# A minibinder against an N-acetylmuramoyl-L-alanine amidase

The target, an amidase from Pseudomonadota: MPAITDLPLPYADCLPERPAGSVTLVVIHCTELPDLATAREYGEKVLYESGAGNSGHYYIDRDGTTQRYVPGTRIAHHVRGHNADSIGIELVNRGRYPDWFVSTSQTMSERYPDVQIAALRELLAQLREEYPNLRAIAGHEDLDTARVPASDDPAVMVPRKLDPGPLFPWDAIVPACGLERVRA

The starting binder, 72 residues long: SDSFREYVHFFHFVLRHGDADDALKVLEKLAKEFEAHYRDDDDEGGSSDPDLAEFRRALQAMQLQVEALRKQ

This is the structural model for those sequences.
């Protein structure tokens, strides 16, 4: 069993606590950032008056290295409308970076390495054991469908969130994890 | 110029993750700092400066993005 490294974010202790029984959903993200170090740096940025920023609970690098930034019994800010009842898992993947909102840069072309997906399967099995009411899994894009004008062409609407994107192997994950894929 | 691009990139990070009010706060701070930087050129030289024109277009695009997100 690969070790999960605990590396709490500076504000992790300020996030609200929740009982393990309140967790019913896992949300799959990709970082849309070039590497794990950049994802850590962005997770550390403070965005809210509470002193917190946006982050998932778990981050999985391309080589399967898995780090926990927020304990699952705390509410992380990772998905509007679903933070209180979900665990966020971030897969390091470039996504649309650096041009998240450019009309011609909306294709996510980076595949998810097999070792990264294997680490995700193992993490999901551990979460199933830890969270007795965990039954559902979703992509961030399934739950946040907001669209905004592209930076380069306001006549083109682009998704605010597109992660984990069309290359995420749902077929390899959903049958094995015992969770039901849901949409908003 | 690199500093400007970094601010725009941070605004877009906030736009991806925060709500419309969070993104608006970042946009207002950026616009204020930009106008302070170019204040002495506003009547005659400002509109002809390529960096100023690019920045104004970027601000307009970001304003449209905040407005669209606020409706959602």
């Amino acid at each position: 069993m690969p070790a999960i490294t605990d590396l709490p974010l500076p504000y992790a202790d300020c996030l609200p606590e929740r009982p393990a029984g309140s967790v019913t959903l896992v949300v799959i993200h990709c970082t849309e950032l070039p590497d794990l170090a950049t994802a850590r740096e962005y997770g550390e940025k403070v965005l809210y008056e509470s002193g917190a920023g946006n982050s998932g609970h778990y981050y999985i690098d391309r080589d399967g290295t898995t780090q926990r930034y927020v304990p699952g019994t705390r509410i992380a800010h990772h998905v509007r409308g679903h933070n209180a009842d979900s665990i966020g898992i971030e897969l390091v993947n470039r996504g649309r970076y650096p041009d998240w909102f450019v009309s011609t840069s909306q294709t996510m072309s980076e595949r998810y390495p097999d070792v990264q997906i294997a680490a995700l399967r193992e993490l999901l099995a551990q979460l199933r054991e830890e969270y007795p009411n965990l039954r559902a899994i979703a992509g961030h894009e399934d739950l946040d469908t907001a669209r905004v004008p592209a930076s380069d062409d306001p006549a083109v609407m682009v998704p605010r969130k597109l992660d984990p994107g069309p290359l995420f192997p749902w077929d390899a994950i959903v049958p094995a994890c015992g969770l039901e894929r849901v949409r908003a | 110029s690199d500093s400007f691009r970094e601010y725009v990139h941070f605004f877009h990070f906030v736009l991806r993750h925060g709500d419309a009010d969070d993104a608006l706060k970042v946009l207002e701070k950026l616009a204020k700092e930009f106008e302070a930087h170019y204040r002495d050129d506003d009547d005659e030289g400002g509109s002809s400066d390529p960096d100023l024109a690019e920045f104004r277009r970027a601000l307009q695009a970001m304003q449209l993005q905040v407005e669209a997100l606020r409706k959602q």

The binder's first helix lies along the target's Tyr42, Trp100 and Phe101 and ends near its Glu32, Arg160 and Lys161. A loop leads into the second helix, and the third helix rests on the target's stretch from Val148 to Pro154. Every structure and outcome here is a computational prediction, judged by scoring the interface, and none is measured.

## The first and third helices

The first step changes the binder's phenylalanine 13 to leucine, glutamine 65 to glutamate and glutamine 72 to alanine. Predicted affinity decreases sharply. Originally, Phe13 rests on the target's Tyr42 and Trp100, Gln65 hydrogen-bonds to its Ser151 and Pro149 backbone, and Gln72 bonds to its Arg147 backbone. Glutamate cannot donate a hydrogen bond as glutamine does, which may matter, but the variant cannot be docked reliably, so the cause is uncertain.

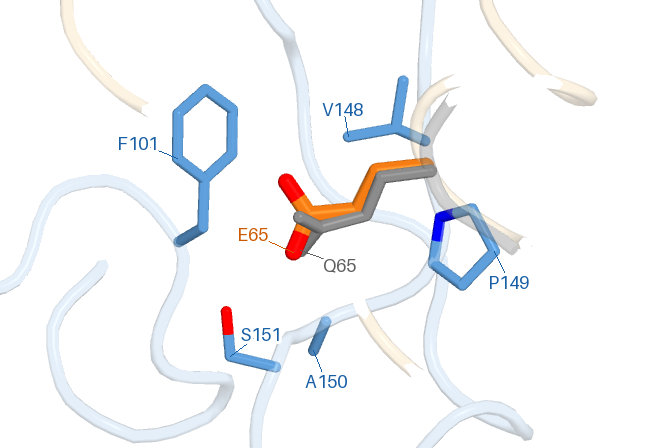
Glutamine 65 to glutamate, overlaid on the earlier pose, with the old side chain gray, the new one orange and target residues, including Pro149 and Ser151, blue. Each close-up shows one of several predicted models, with close polar atoms joined by dashes; the text goes by what most predictions agree on, which may be fewer bonds.

Changing phenylalanine 13 to serine and leucine 64 to asparagine leaves the score about level, so the starting design remains the running best. Serine still touches the target's Tyr42 and Trp100, while asparagine only grazes the Pro154 that leucine leans on. Neither large hydrophobic side chain appears essential.

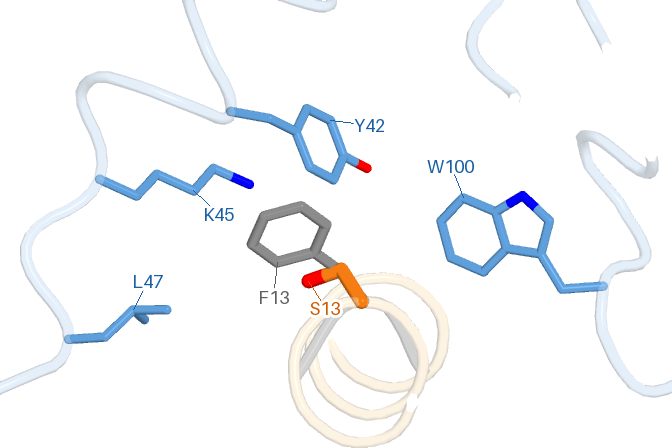
Phenylalanine 13 to serine, beside the target's Tyr42 and Trp100.

With histidine 12 to valine and glutamine 65 to methionine, the design is far inferior by the score. Valine keeps histidine's contact with the target's Trp100 and Phe101, and methionine fits against its Phe101, Val148 and Ser151. Both positions give up their hydrogen bonds, however, suggesting that nonpolar contact alone is a poor substitute here.

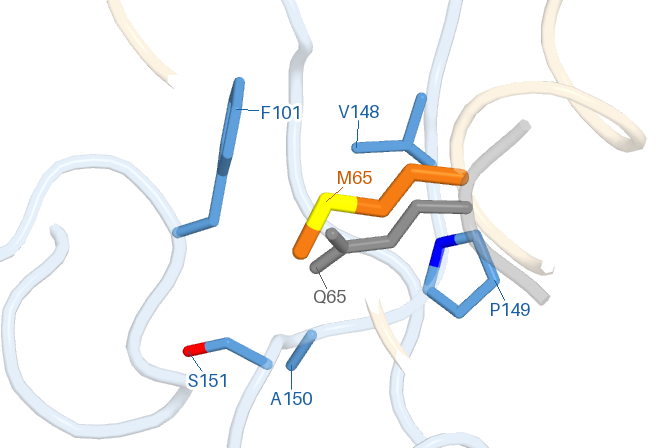
Glutamine 65 to methionine, among the target's Phe101, Val148 and Ser151.

Next come arginine 16 to glutamine, leucine 64 to phenylalanine and glutamine 72 to asparagine, and predicted affinity hardly moves. The binder's Arg16 forms a salt bridge with the target's Glu32 but also sits near its positively charged Arg96 and Lys161. Glutamine gives up both attraction and repulsion and hydrogen-bonds to Lys161, perhaps an even trade. Phe64 covers the target's Pro149 and Pro154, and Asn72 keeps the bond to its Arg147 backbone.

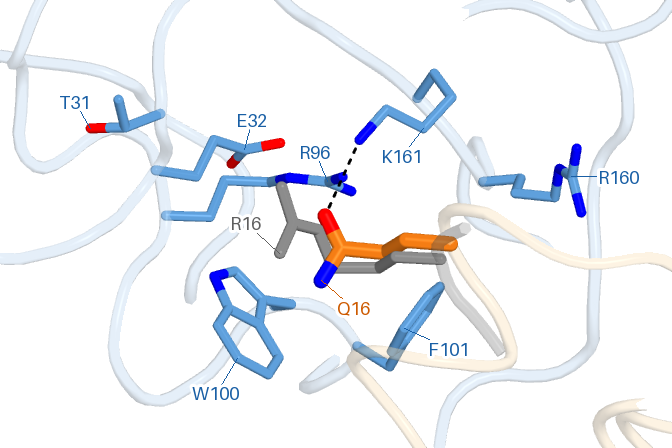
Arginine 16 to glutamine, near the target's Glu32, Arg96 and Lys161.

Leucine 64 to valine with glutamine 65 to tyrosine brings a large decrease in predicted affinity. No dependable pose emerges. Since position 64 tolerates quite different side chains, suspicion falls on the bulky ring displacing Gln65.

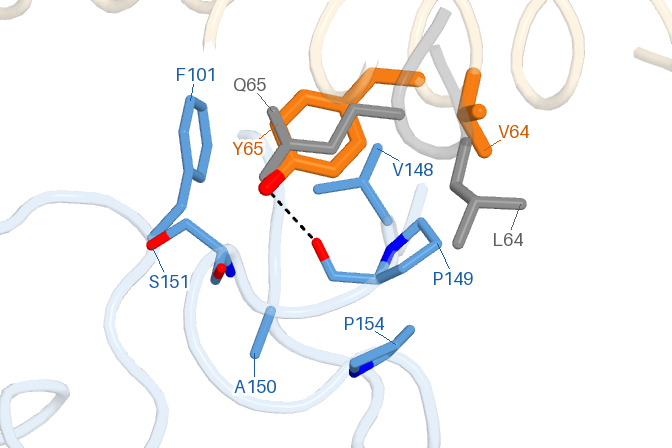
Glutamine 65 to tyrosine and leucine 64 to valine, by the target's Pro149, Ser151 and Pro154.

## The end of the first helix

The step combining arginine 16 to tyrosine, lysine 25 to arginine and glutamine 72 to glutamate is much inferior by the score. Tyrosine reaches the target's Glu32, Trp100 and Phe101, but with a hydrogen bond in place of the salt bridge. Position 25 loses a faint touch on the target's Glu49, and position 72 its bond to Arg147. The binder's His9 also loses contact with the target's Tyr97 and Pro98, so the ring may be nudging the helix.

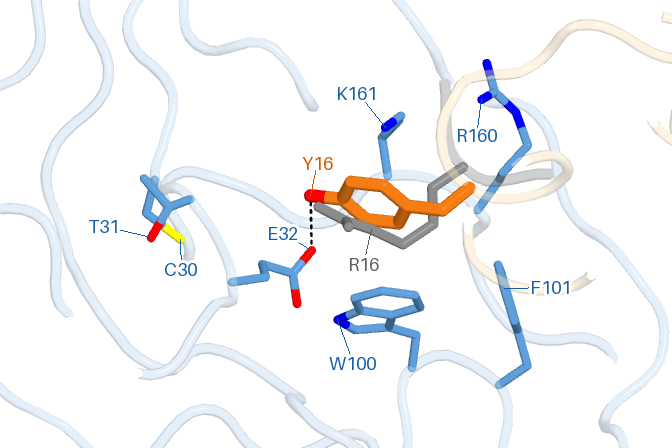
Arginine 16 to tyrosine, among the target's Glu32, Trp100, Phe101 and Lys161.

Arginine 16 to lysine, glycine 18 to alanine and leucine 69 to tyrosine together increase predicted affinity, and this design becomes the running best. Lysine retains the packing on the target's Glu32, Trp100 and Phe101; it lacks the salt bridge, but avoids Arg96 and adds a backbone bond to Lys161. Ala18 only brushes the target's Arg80 and Arg160. Tyr69 lies against both arginines, where leucine reaches just Arg160, and aromatic rings generally pair well with arginine. Any of these replacements could account for the gain.

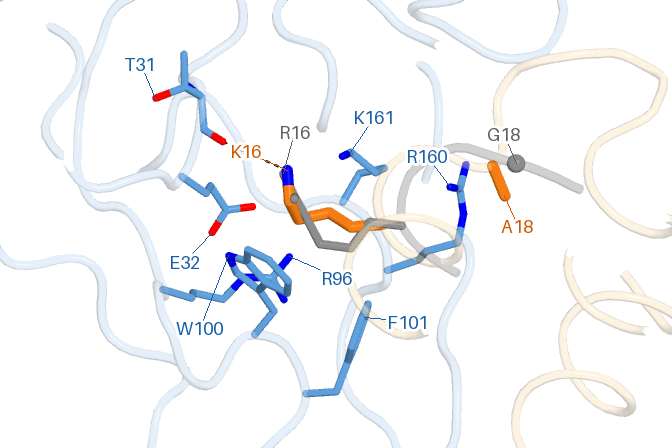
Arginine 16 to lysine and glycine 18 to alanine, near the target's Glu32, Arg160 and Lys161.

Predicted affinity decreases with alanine 18 to leucine, lysine 25 to tyrosine and leucine 64 to glutamate. Leu18 finds the target's Leu47 and Tyr48, but the binder's Phe10 lets go of Lys45 and Leu47, and its His17 leaves Asn54. Tyr25 makes no lasting contact, and Glu64 skims the target's prolines. The new packing may come at the expense of the helix's fit.

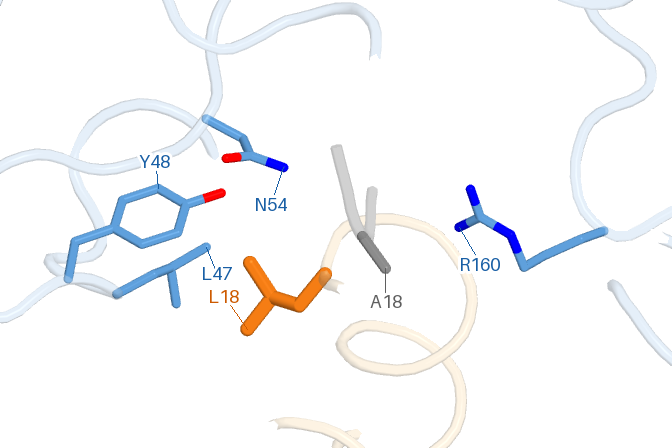
Alanine 18 to leucine, beside the target's Leu47 and Tyr48.

Histidine 17 to asparagine with aspartate 41 to leucine is superior by the score, and both replacements join the running best. Like histidine, Asn17 touches the target's Asn54 and bonds to it through the backbone. Position 41 stays off the interface, and the binder's Gln65 loses its bond to Ser151. These contacts do not explain the gain.

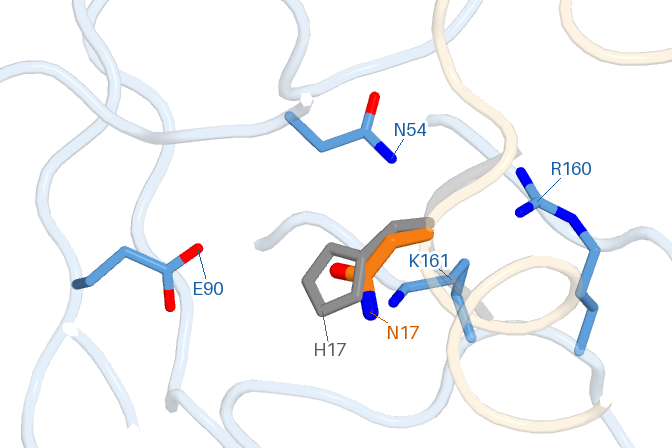
Histidine 17 to asparagine, next to the target's Asn54.

## The first loop and its neighbors

Changing leucine 15 to tryptophan and alanine 20 to leucine lowers predicted affinity steeply. Tryptophan extends leucine's packing from the target's Phe101 to Val148 and Arg160. Position 20, however, swaps the target's Tyr48 and His77 for Arg80, and the binder's Lys16 loses the hydrogen bond it makes to the Thr31 backbone in the running best. Extra bulk may be unseating this region.

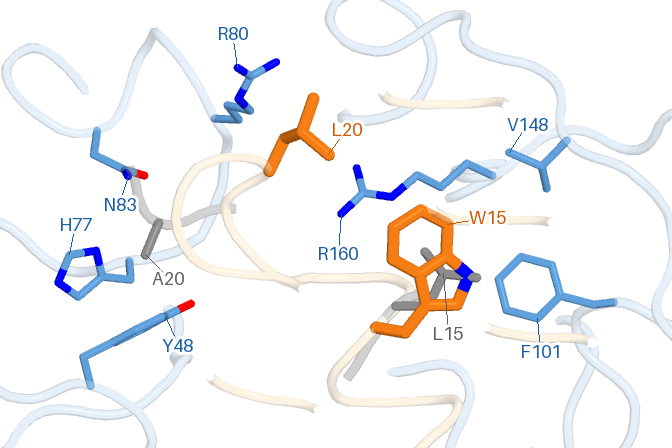
Leucine 15 to tryptophan and alanine 20 to leucine, with the target's Tyr48, His77, Arg80 and Phe101.

Aspartate 19 to leucine with alanine 20 to leucine proves far inferior by the score. In the running best, Asp19 nestles against the target's His78 and Val79, bonds to the Arg80 backbone and forms a salt bridge with Arg160, despite the like charge of nearby Asp144. Leucine can make neither side-chain interaction, a plausible cost. Leu20 stays on the target's Tyr48 and His77, yet Lys16 again loses Thr31.

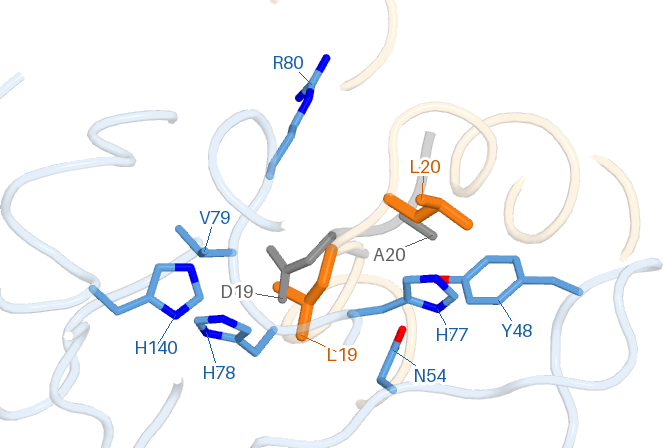
Aspartate 19 and alanine 20 to leucine, near the target's Tyr48, His77, His78 and Arg80.

Another step takes valine 14 to alanine, alanine 18 to arginine and alanine 20 to leucine, and the decrease in predicted affinity is large. Position 14 loses a slight touch on the target's Leu47. Position 18 trades the backbone bond it now makes to Arg160 for contacts with Leu47 and Tyr48. Leu20 keeps alanine's partners, but every variant carrying it fares badly and loses the bond to Thr31. This suggests limited room, although Leu20 is never tested alone.

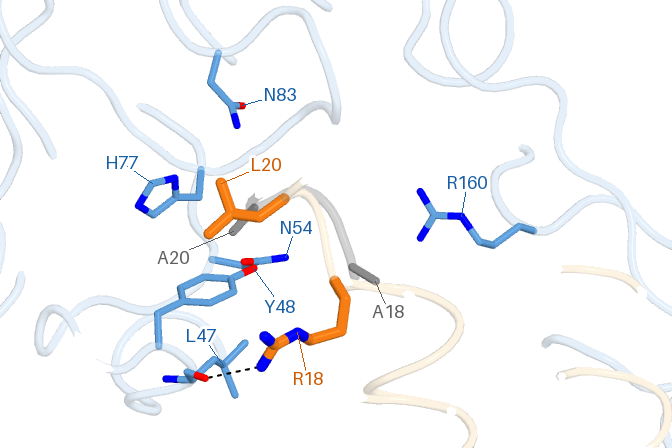
Alanine 20 to leucine and alanine 18 to arginine, by the target's Leu47, Tyr48 and His77.

The score is essentially unchanged by aspartate 19 to glutamate with valine 26 to alanine, and the running best stands. Glutamate preserves the links to the target's Arg80 and Arg160 and also reaches His140, while Ala26 still meets Tyr48. The acidic group at position 19 seems to matter more than its length.

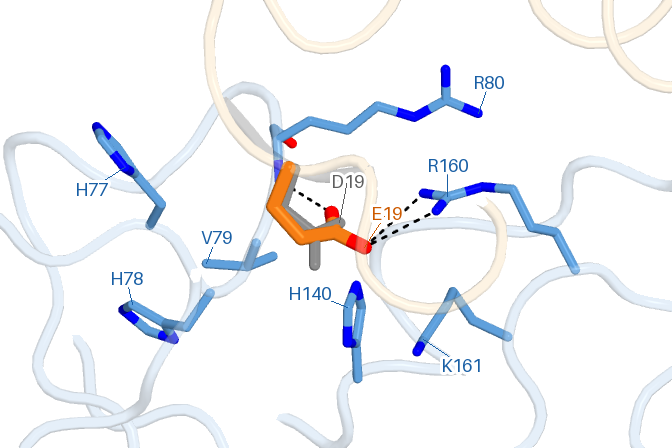
Aspartate 19 to glutamate, among the target's His78, Arg80, His140 and Arg160.

Lysine 16 to proline, aspartate 19 to glutamate and alanine 68 to proline send predicted affinity far down. The binder adopts another pose: position 16 leaves the target's Trp100 and Phe101, position 19 loses its salt bridge, and position 68 comes off Val148 and Pro149. Proline lacks the backbone hydrogen a helix needs, and glutamate is tolerated in the previous step, so the prolines are the likely cause.

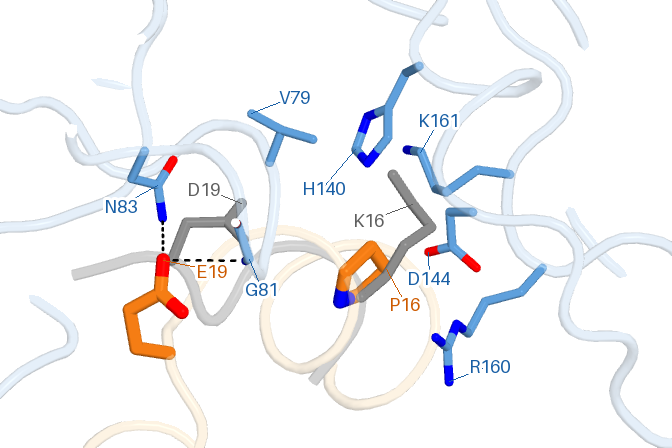
Lysine 16 to proline and aspartate 19 to glutamate, with the old binder overlaid on the new pose near the target's Asn83, His140 and Arg160.

## The start of the first helix, and the third helix

Histidine 9 to alanine with alanine 53 to arginine is inferior by the score. His9 hydrogen-bonds to the target's Tyr42 and sits against Tyr97 and Trp100, all beyond alanine's reach. Position 53 has no stable contact either way, so the missing histidine is the likelier explanation.

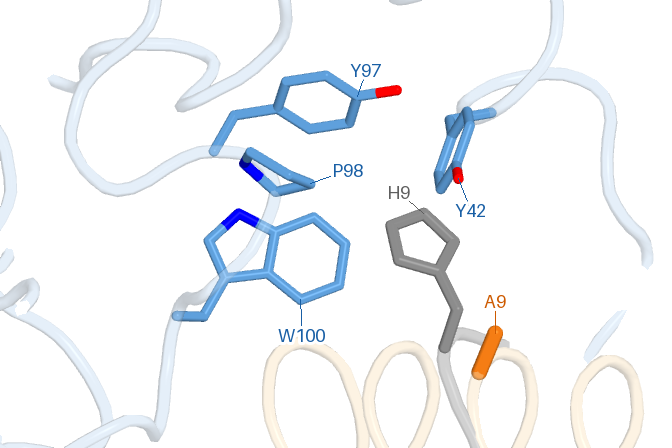
Histidine 9 to alanine, facing the target's Tyr42, Tyr97 and Trp100.

Combining histidine 9 to alanine, leucine 64 to alanine and glutamine 65 to arginine decreases predicted affinity greatly. Arg65 bonds to the backbone of the target's Pro149 and Ala150, but Ala64 retreats from Pro154 and Ala9 is again out of reach. The binder's His12 and Phe13 also leave Trp100, suggesting that the first helix slips.

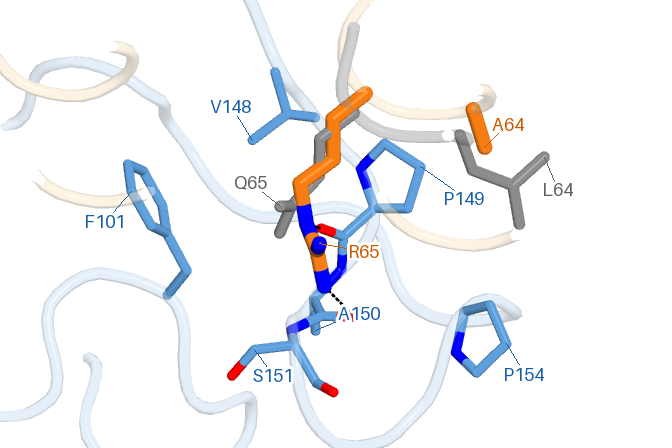
Glutamine 65 to arginine and leucine 64 to alanine, along the target's Pro149, Ala150 and Pro154.

## What the target asks of a binder

The best design overall carries Lys16, Asn17, Ala18, Leu41 and Tyr69. It is far superior to the start by the score, and its interface is predicted with confidence.

Its sequence: SDSFREYVHFFHFVLKNADADDALKVLEKLAKEFEAHYRDLDDEGGSSDPDLAEFRRALQAMQLQVEAYRKQ

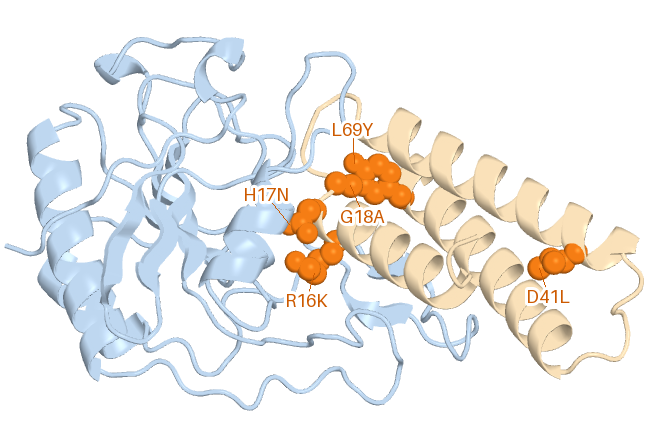
The final complex, with the target pale blue, the binder pale orange and the side chains that differ from the start as orange spheres.

The predictions favor a first helix seated on the target's aromatic patch, with histidine at binder position 9 bonding to Tyr42, and His12, Leu15 and Lys16 covering Trp100 and Phe101. In the loop, they favor an acid at 19 to meet the target's Arg160, flanked by small residues at 18 and 20. On the third helix, they favor glutamine at 65 against the target's Pro149 backbone and tyrosine at 69 against its Arg80 and Arg160. Binder positions 13 and 64 appear more forgiving.

Designs that replace Gln65, enlarge Ala18 or Ala20, remove His9 or put prolines into the contact helices all score worse. Because replacements always come in groups, these preferences remain inferences about individual positions.